Mutating a minibinder against a SiaC family protein

The target was a SiaC family regulatory phosphoprotein domain-containing protein from Salinivirgaceae, possibly a single domain of it, with this sequence: MQTLHIDGTKVSPEVELNPKEGIFYFRGTSMSEDAVGFYMPIIDWLKAYAEKPNPKTHVTFHLTYFNTASSKLLWEIMILLQEIYKGGHDVKIDWVFQDEDEDMEEAGEIYAERMDIPVNLIINED

The starting design was a minibinder of 82 residues: NNNDIAKFDFDDLIDSTVVSAYEEDGAIYIELVGENTGETLYVELDKDEIRITLDDGSTLVIPKDNEYYAFVLILLKMKLRR

A model of the two together, with the target as the first chain:
């Protein structure tokens, strides 16, 4: 399956979904007013990936901020990852948040508490 | 009462504005108005569940073990911070 790479901008994260190398990350800020347009190709890619996922899928979310429109699309991504996990494949999430960012820490804590996927909360001090 | 969480249009909640919020007896009560509909949503957030009451009196109950709970909780907390 081909790599999906999207360059980051001031309002949208950098995305790498690379099954061959085992690299899966979202990095940056998600505040685009067209969250559907940004995330729909990613969701479509993940739906195709879910048909024959890697034995191990380790995804890193290092978001500095996300808006309410993005929150729905991120939730859809989380559900797709959870379905891969429930299908018997190893899935892990690293939720990376900046030290003193209580809002991003709280979001990660809610995901870690409520989802079936192992969610690892990582403080980025750098 | 239609408690079909999966059929609820969460865009109505995403595209809403907080009008008021208060805390009483460990629960948070939120009034929101739909930006596109002008309709009111009444939300009760406590430690056990999220309740959303619409203008027509119908109520949606999202318990902690429902797959939508994490999404809705995060969304409400985001709206309260603004």
């Amino acid at each position: 399956m081909q790599t999906l790479h999207i360059d980051g901008t001031k309002v949208s994260p950098e995305v790498e979904l690379n099954p061959k190398e085992g690299i899966f990350y979202f990095r940056g800020t998600s505040m685009s007013e067209d969250a559907v347009g940004f995330y729909m190709p990613i969701i479509d890619w993940l739906k195709a990936y879910a048909e024959k996922p890697n034995p191990k899928t380790h995804v890193t979310f290092h978001l500095t901020y996300f808006n309410t429109a993005s929150s729905k699309l991120l939730w859809e991504i989380m559900i797709l990852l959870q379905e891969i996990y429930k299908g018997g494949h190893d899935v892990k999430i690293d939720w990376v948040f900046q030290d003193e960012d209580e809002d991003m820490e709280e979001a990660g804590e809610i995901y870690a508490e409520r989802m079936d996927i192992p969610v690892n909360l990582i403080i980025n001090e750098d | 009462n239609n408690n079909d969480i999966a059929k609820f249009d969460f865009d109505d909640l995403i595209d809403s504005t907080v009008v008021s919020a208060y805390e009483e007896d460990g629960a948070i009560y939120i009034e929101l108005v739909g930006e596109n509909t002008g309709e009111t949503l009444y939300v009760e957030l406590d430690k056990d569940e999220i309740r959303i009451t619409l203008d027509d009196g119908s109520t949606l109950v999202i318990p902690k073990d429902n797959e939508y709970y994490a999404f809705v909780l995060i969304l409400l907390k985001m709206k309260l911070r603004r």

The site on the target was mostly helical. One side comprised Thr68, Ala69, Ser71, Lys72, Trp75 and Ile79, beside the loop residues Phe66 and Asn67. The other offered hydrophobic Ala107, Ile110 and Tyr111, flanked by charged Asp103, Glu106 and Arg114.

The binder met this surface mainly with its third helix. Its Phe71, Leu73, Ile74, Leu75 and Met78 supplied nonpolar packing, while its Lys77 and Arg81 formed salt bridges with the target's acidic residues. Binder Ile14, in the second helix, and Lys64 and Glu67, in a loop, made further contacts. All structures here were predicted, and every outcome was computed from them rather than measured.

The first mutant changed binder Phe71 to Met and Met78 to Gln, and predicted affinity decreased sharply from that of the starting design. Both positions lay in the third helix. Phe71 had packed against the target's Ser71, Lys72 and Trp75, whereas methionine kept only Lys72 and Trp75. Gln78 stayed against target Thr68 and exchanged packing on Phe66 and Asn67 for hydrogen bonds to the Phe66 backbone and Ser71. Elsewhere, binder Ile14 reached target Ala69, and binder Lys77 lost target Ile110. A flexible methionine may have replaced the flat ring poorly, but this pair could not separate the two effects.

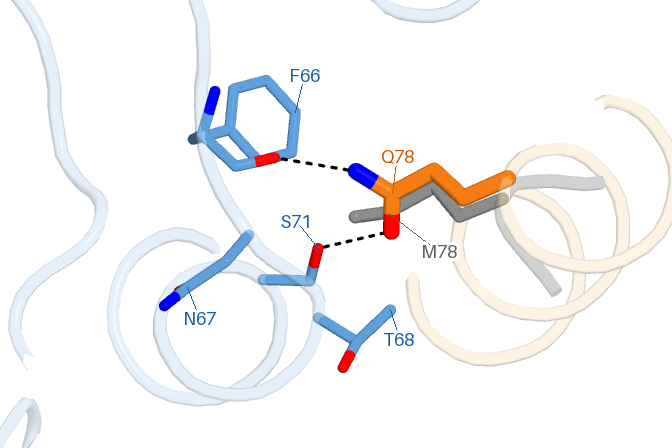
Binder Met78 to Gln near target Phe66, Asn67, Thr68 and Ser71, with the old side chain in gray, the new one in orange and target residues in blue. Dashes in these pictures mark polar contacts in a single prediction; a bond that most other predictions lack is treated as absent in the text.

With binder Ile14 to His and Lys64 to Gln, the modelled interface deteriorated severely. Ile14 had rested on target Thr68 and Lys72, and Lys64 had lain against target Arg114 despite their shared positive charge. The mutant could not be placed reliably on the target, so there were no new contacts to interpret. Either mutation, or both, could have been responsible.

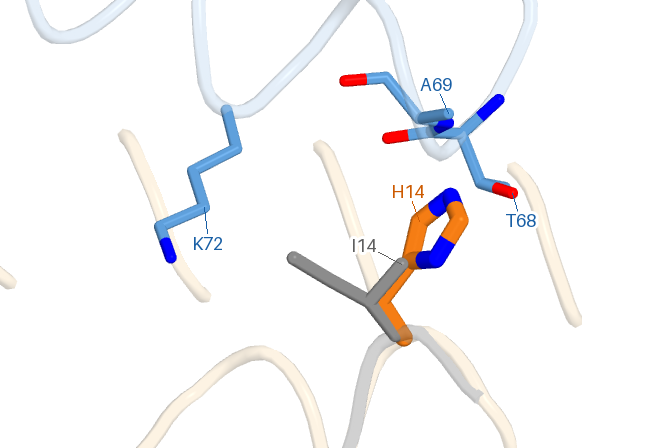
Binder Ile14 to His near target Thr68, Ala69 and Lys72, with the mutant laid onto the earlier design's pose.

Changing binder Arg82 to Tyr decreased predicted affinity. This last residue of the chain had no consistent contact with the target as either arginine or tyrosine, so the contacts did not explain the loss.

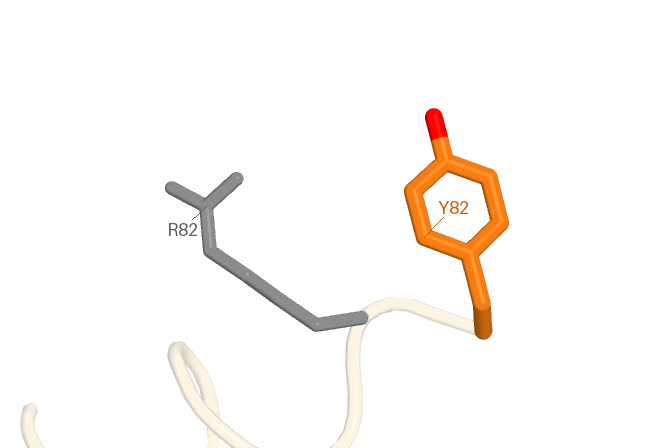
Binder Arg82 to Tyr, with the old binder laid onto the new pose and no target residue close enough to draw.

Binder Ala70 to Tyr brought a large decrease in predicted affinity. The alanine had packed against target Arg114 from the third helix, and with tyrosine the prediction gave no trustworthy binding arrangement. Alanine lets a helix approach its partner closely, and there was probably too little room for an aromatic ring.

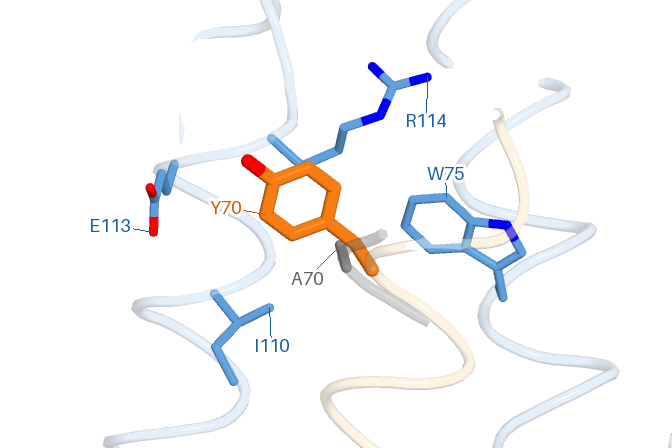
Binder Ala70 to Tyr among target Trp75, Ile110, Glu113 and Arg114.

The modelled interface deteriorated when binder Glu67 was changed to Asp. This loop residue kept the hydrogen bond from its backbone to target Trp75, and the shorter acid added packing on target Ile79 and a hydrogen bond to target Gln82. Those gains did not account for the result, a reminder that extra contacts need not make a better interface. The starting sequence remained the best design so far.

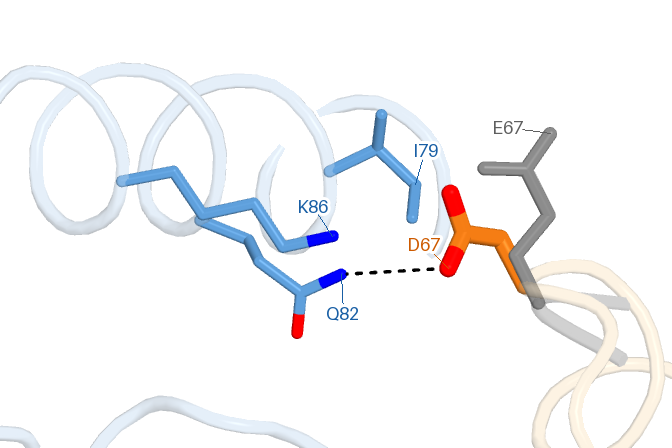
Binder Glu67 to Asp near target Ile79, Gln82 and Lys86.

For binder Ile14 to Val, predicted affinity increased. Valine retained the packing on target Thr68 and Lys72 and also touched Ala69, while binder Asp11 came up against target Lys72. Valine is branched like isoleucine but one carbon smaller, which may have let the second helix settle closer. This mutant became the best design so far.

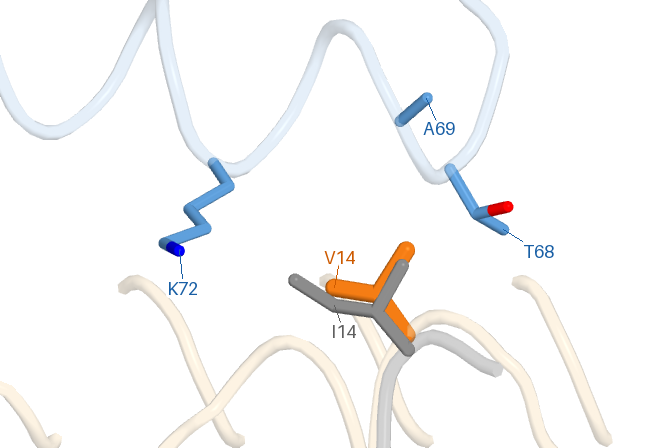
Binder Ile14 to Val beside target Thr68, Ala69 and Lys72.

The next mutant added binder Met78 to Gln and Arg82 to Gln, and the modelled interface improved. Methionine had only packed on target Phe66, Asn67 and Thr68. Glutamine packed on Phe66 and Thr68 and also hydrogen bonded to the Phe66 backbone and target Ser71. Binder Gln82 grazed target Thr68, which binder Val14 no longer touched. An amide plausibly suited a spot offering polar partners, although neither mutation could be credited alone. Since Gln78 was accommodated here, Phe71 to Met became the likelier cause of the first mutant's loss. Both glutamines were carried forward alongside Val14.

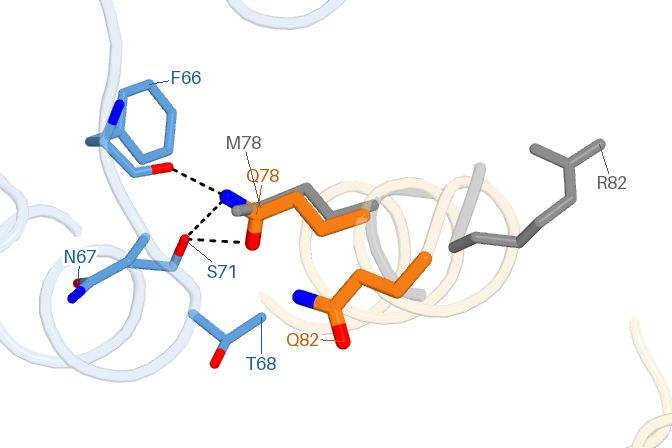
Binder Met78 to Gln and Arg82 to Gln, with target Phe66, Asn67, Thr68 and Ser71.

Binder Phe8 to Tyr left predicted affinity essentially unchanged. Neither ring made lasting contact with the target from this loop. The backbone of neighbouring binder Asp9 gained a hydrogen bond to target Lys72 without evident benefit, and the mutation was not kept.

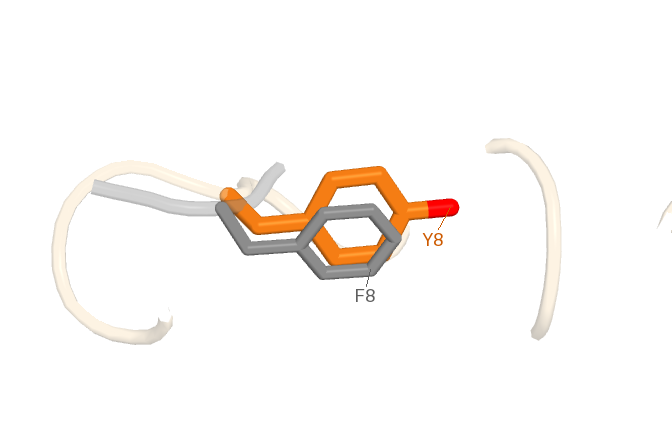
Binder Phe8 to Tyr, with no target residue near enough to draw.

Predicted affinity decreased with binder Tyr68 to Asp. The tyrosine, early in the third helix, had only brushed target Trp75, and aspartate made a hydrogen bond to it. That bond apparently did not make up for removing the ring, perhaps because a charged group is costly to strip of water beside a large hydrophobic side chain.

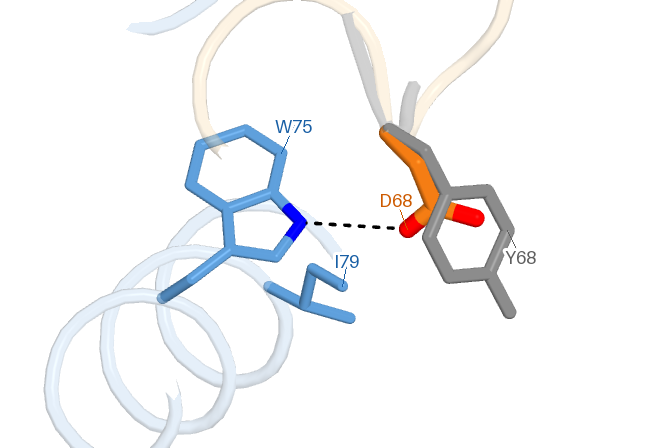
Binder Tyr68 to Asp near target Trp75 and Ile79.

Replacing binder Lys77 with His made the modelled interface deteriorate greatly. Lysine had done two jobs, packing on target Glu106 and Ile110 and forming a salt bridge with Glu106. Histidine packed on and hydrogen bonded to Glu106, but lost both the salt bridge and Ile110. Being shorter and mostly neutral, it probably could not match lysine's combination of a hydrocarbon stem and a charged tip.

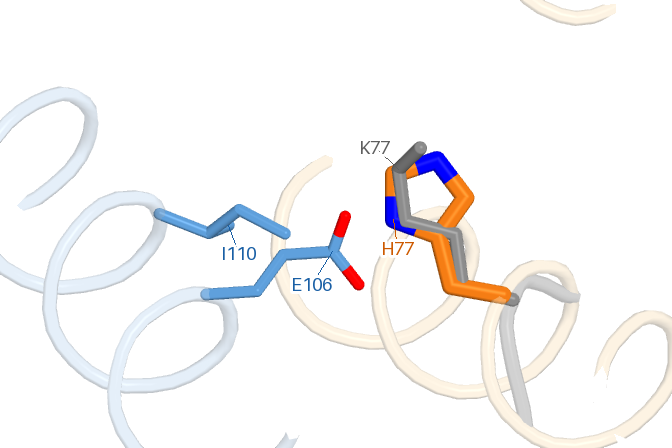
Binder Lys77 to His beside target Glu106 and Ile110.

Binder Ala70 to Leu together with Phe71 to Ser decreased predicted affinity steeply. The original pair had covered target Arg114, Ser71, Lys72 and Trp75, and the mutant had no dependable position on the target. Crowding at binder position 70 and loss of the ring at 71 would both fit the earlier mutants, but their shares could not be told apart.

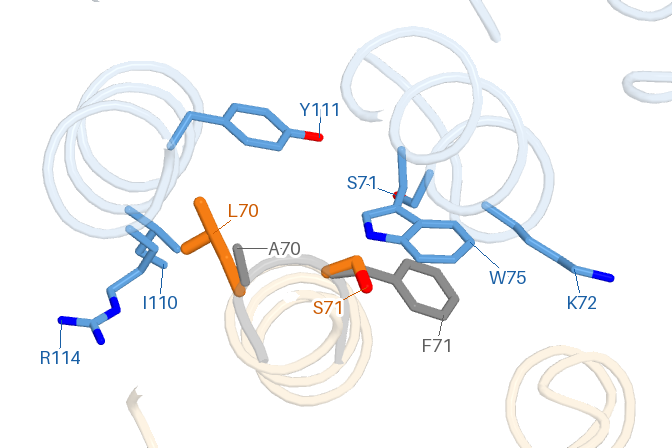
Binder Ala70 to Leu and Phe71 to Ser, laid onto the earlier design's pose, with target Ser71, Lys72, Trp75, Ile110, Tyr111 and Arg114.

After binder Tyr68 to Leu, the modelled interface deteriorated. Leucine, like tyrosine, made only glancing contact with target Trp75. Binder Val14 regained target Thr68, while binder Lys77 lost target Ile110. Because both a charged and a hydrophobic replacement fared worse, the tyrosine ring itself may have mattered, possibly by helping to position the helix.

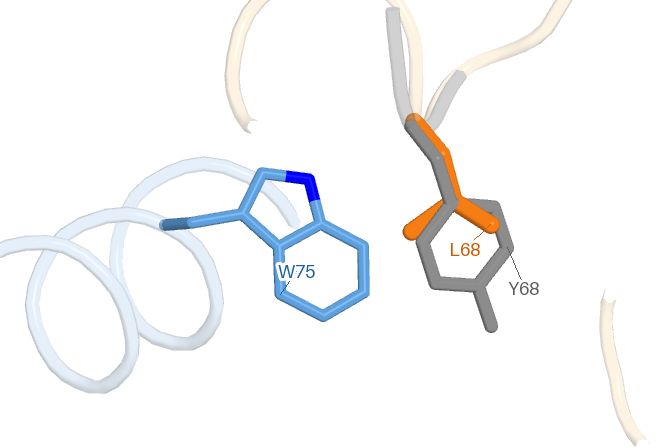
Binder Tyr68 to Leu next to target Trp75.

The mutation of binder Lys64 to Tyr decreased predicted affinity. Tyrosine packed on target Arg114, as lysine had, and hydrogen bonded to it through the binder backbone, but binder Tyr69 lost its own packing on that arginine. Removing a positive charge near Arg114 might have seemed helpful, yet the bulky ring may simply have disturbed an existing contact.

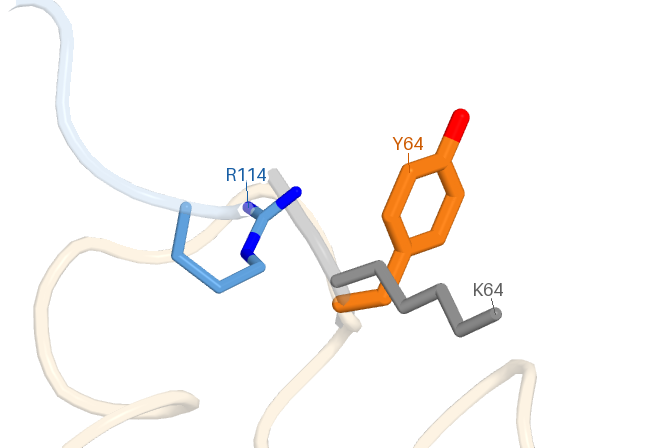
Binder Lys64 to Tyr beside target Arg114.

Binder Phe10 to Trp improved the modelled interface. Phenylalanine, in the second helix, had made no persistent contact with the target, and the larger tryptophan just reached target Lys72. So light a touch explained little, and an effect on the binder's own packing was also possible. Trp10 joined Val14, Gln78 and Gln82 in the best design so far.

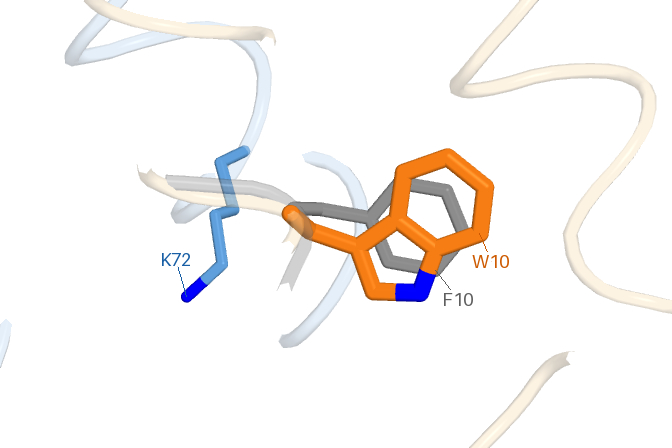
Binder Phe10 to Trp near target Lys72.

When binder Lys64 was changed to Arg, predicted affinity decreased. Arginine preserved the backbone hydrogen bond and packing that lysine made with target Arg114, and added a salt bridge to target Glu113. Binder Ala70 also gained contact with target Trp75. However, the new side chain put its positive charge close to Arg114, which may have offset these gains. As tyrosine had also lost ground without any charge, a bulky end group was perhaps the shared problem.

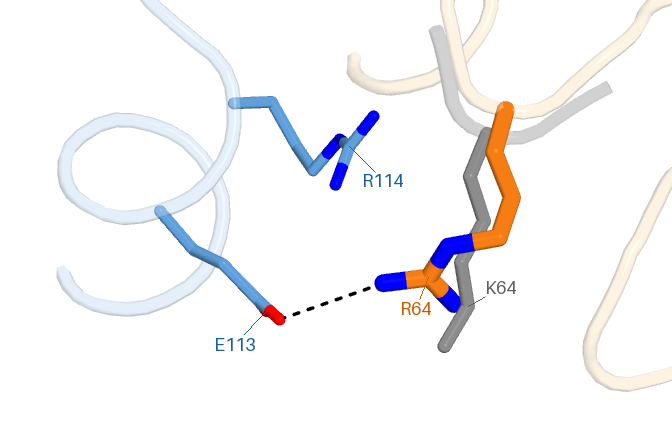
Binder Lys64 to Arg near target Glu113 and Arg114.

Binder Glu44 to Arg made no appreciable difference to the modelled interface. The position lay in the third strand and did not engage the target with either charge, although binder Val14 picked up packing on target Ala69. The mutation was not retained.

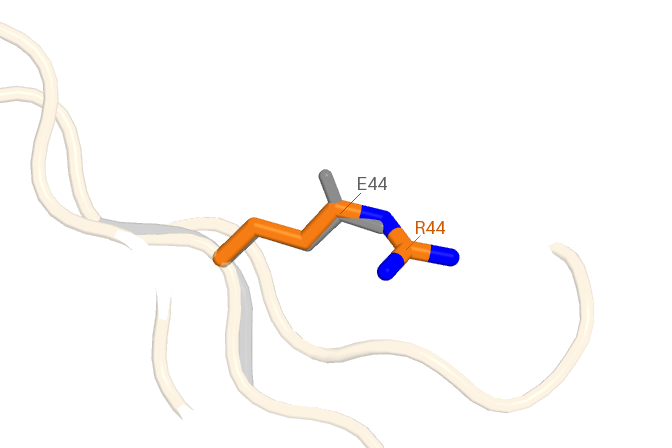
Binder Glu44 to Arg, with no target residue within drawing range.

Combining binder Glu67 to Pro with Lys77 to Leu decreased predicted affinity. Proline packed on target Trp75 but lost the backbone hydrogen bond to it. Leucine still touched target Glu106, without the salt bridge or the packing on target Ile110, and binder Ala70 gained contact with target Trp75. The losses at position 77 echoed those seen with histidine, though proline could also have contributed.

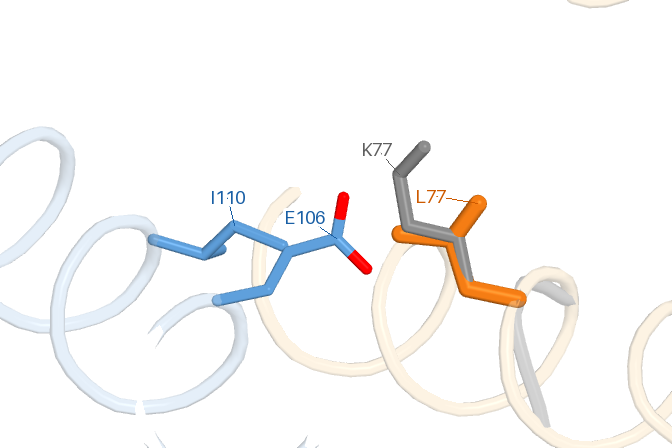
Binder Lys77 to Leu beside target Glu106 and Ile110.

The best design overall carried Phe10 to Trp, Ile14 to Val, Met78 to Gln and Arg82 to Gln. Its modelled interface was confidently predicted and greatly improved over the start, and included a salt bridge between binder Asp11 and target Lys72. Its sequence was: NNNDIAKFDWDDLVDSTVVSAYEEDGAIYIELVGENTGETLYVELDKDEIRITLDDGSTLVIPKDNEYYAFVLILLKQKLRQ

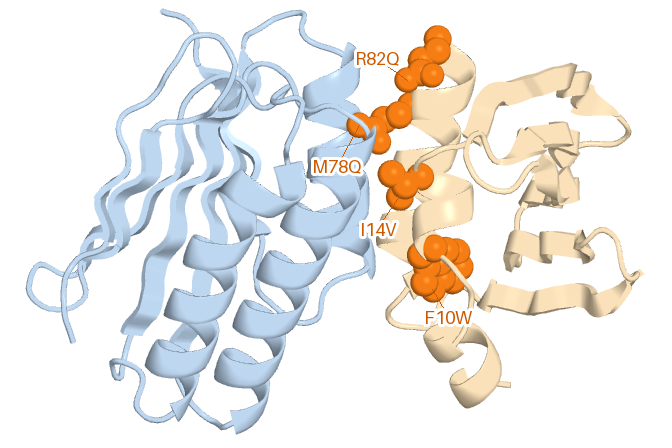
The whole final complex, with the target in pale blue, the binder in pale orange and side chains that differ from the start as orange spheres.

Taken together, the predictions favored a binder helix with a hydrophobic face and well-placed polar partners. Binder Phe71 laid a ring against target Ser71, Lys72 and Trp75, while binder Ile74 packed on target Phe66, Ala107, Ile110 and Tyr111, flanked by binder Leu73 and Leu75. Binder Lys77 and Arg81 supplied long, positive side chains for target Glu106 and Asp103. Of these, Leu73, Ile74, Leu75 and Arg81 were never mutated, so their importance rested on contacts alone.

Around that core, the models preferred a small alanine at binder position 70, a compact valine at 14, tryptophan at 10, and the original Lys64, Glu67 and Tyr68. They also favored glutamines at 78 and 82 as a pair, with the former hydrogen bonding to target Ser71 and the Phe66 backbone. They argued against bulk at binder positions 64 and 70, against losing the charge and reach of Lys77, against replacing the ring at 68 and probably at 71, and against treating a new hydrogen bond or salt bridge as a gain in itself.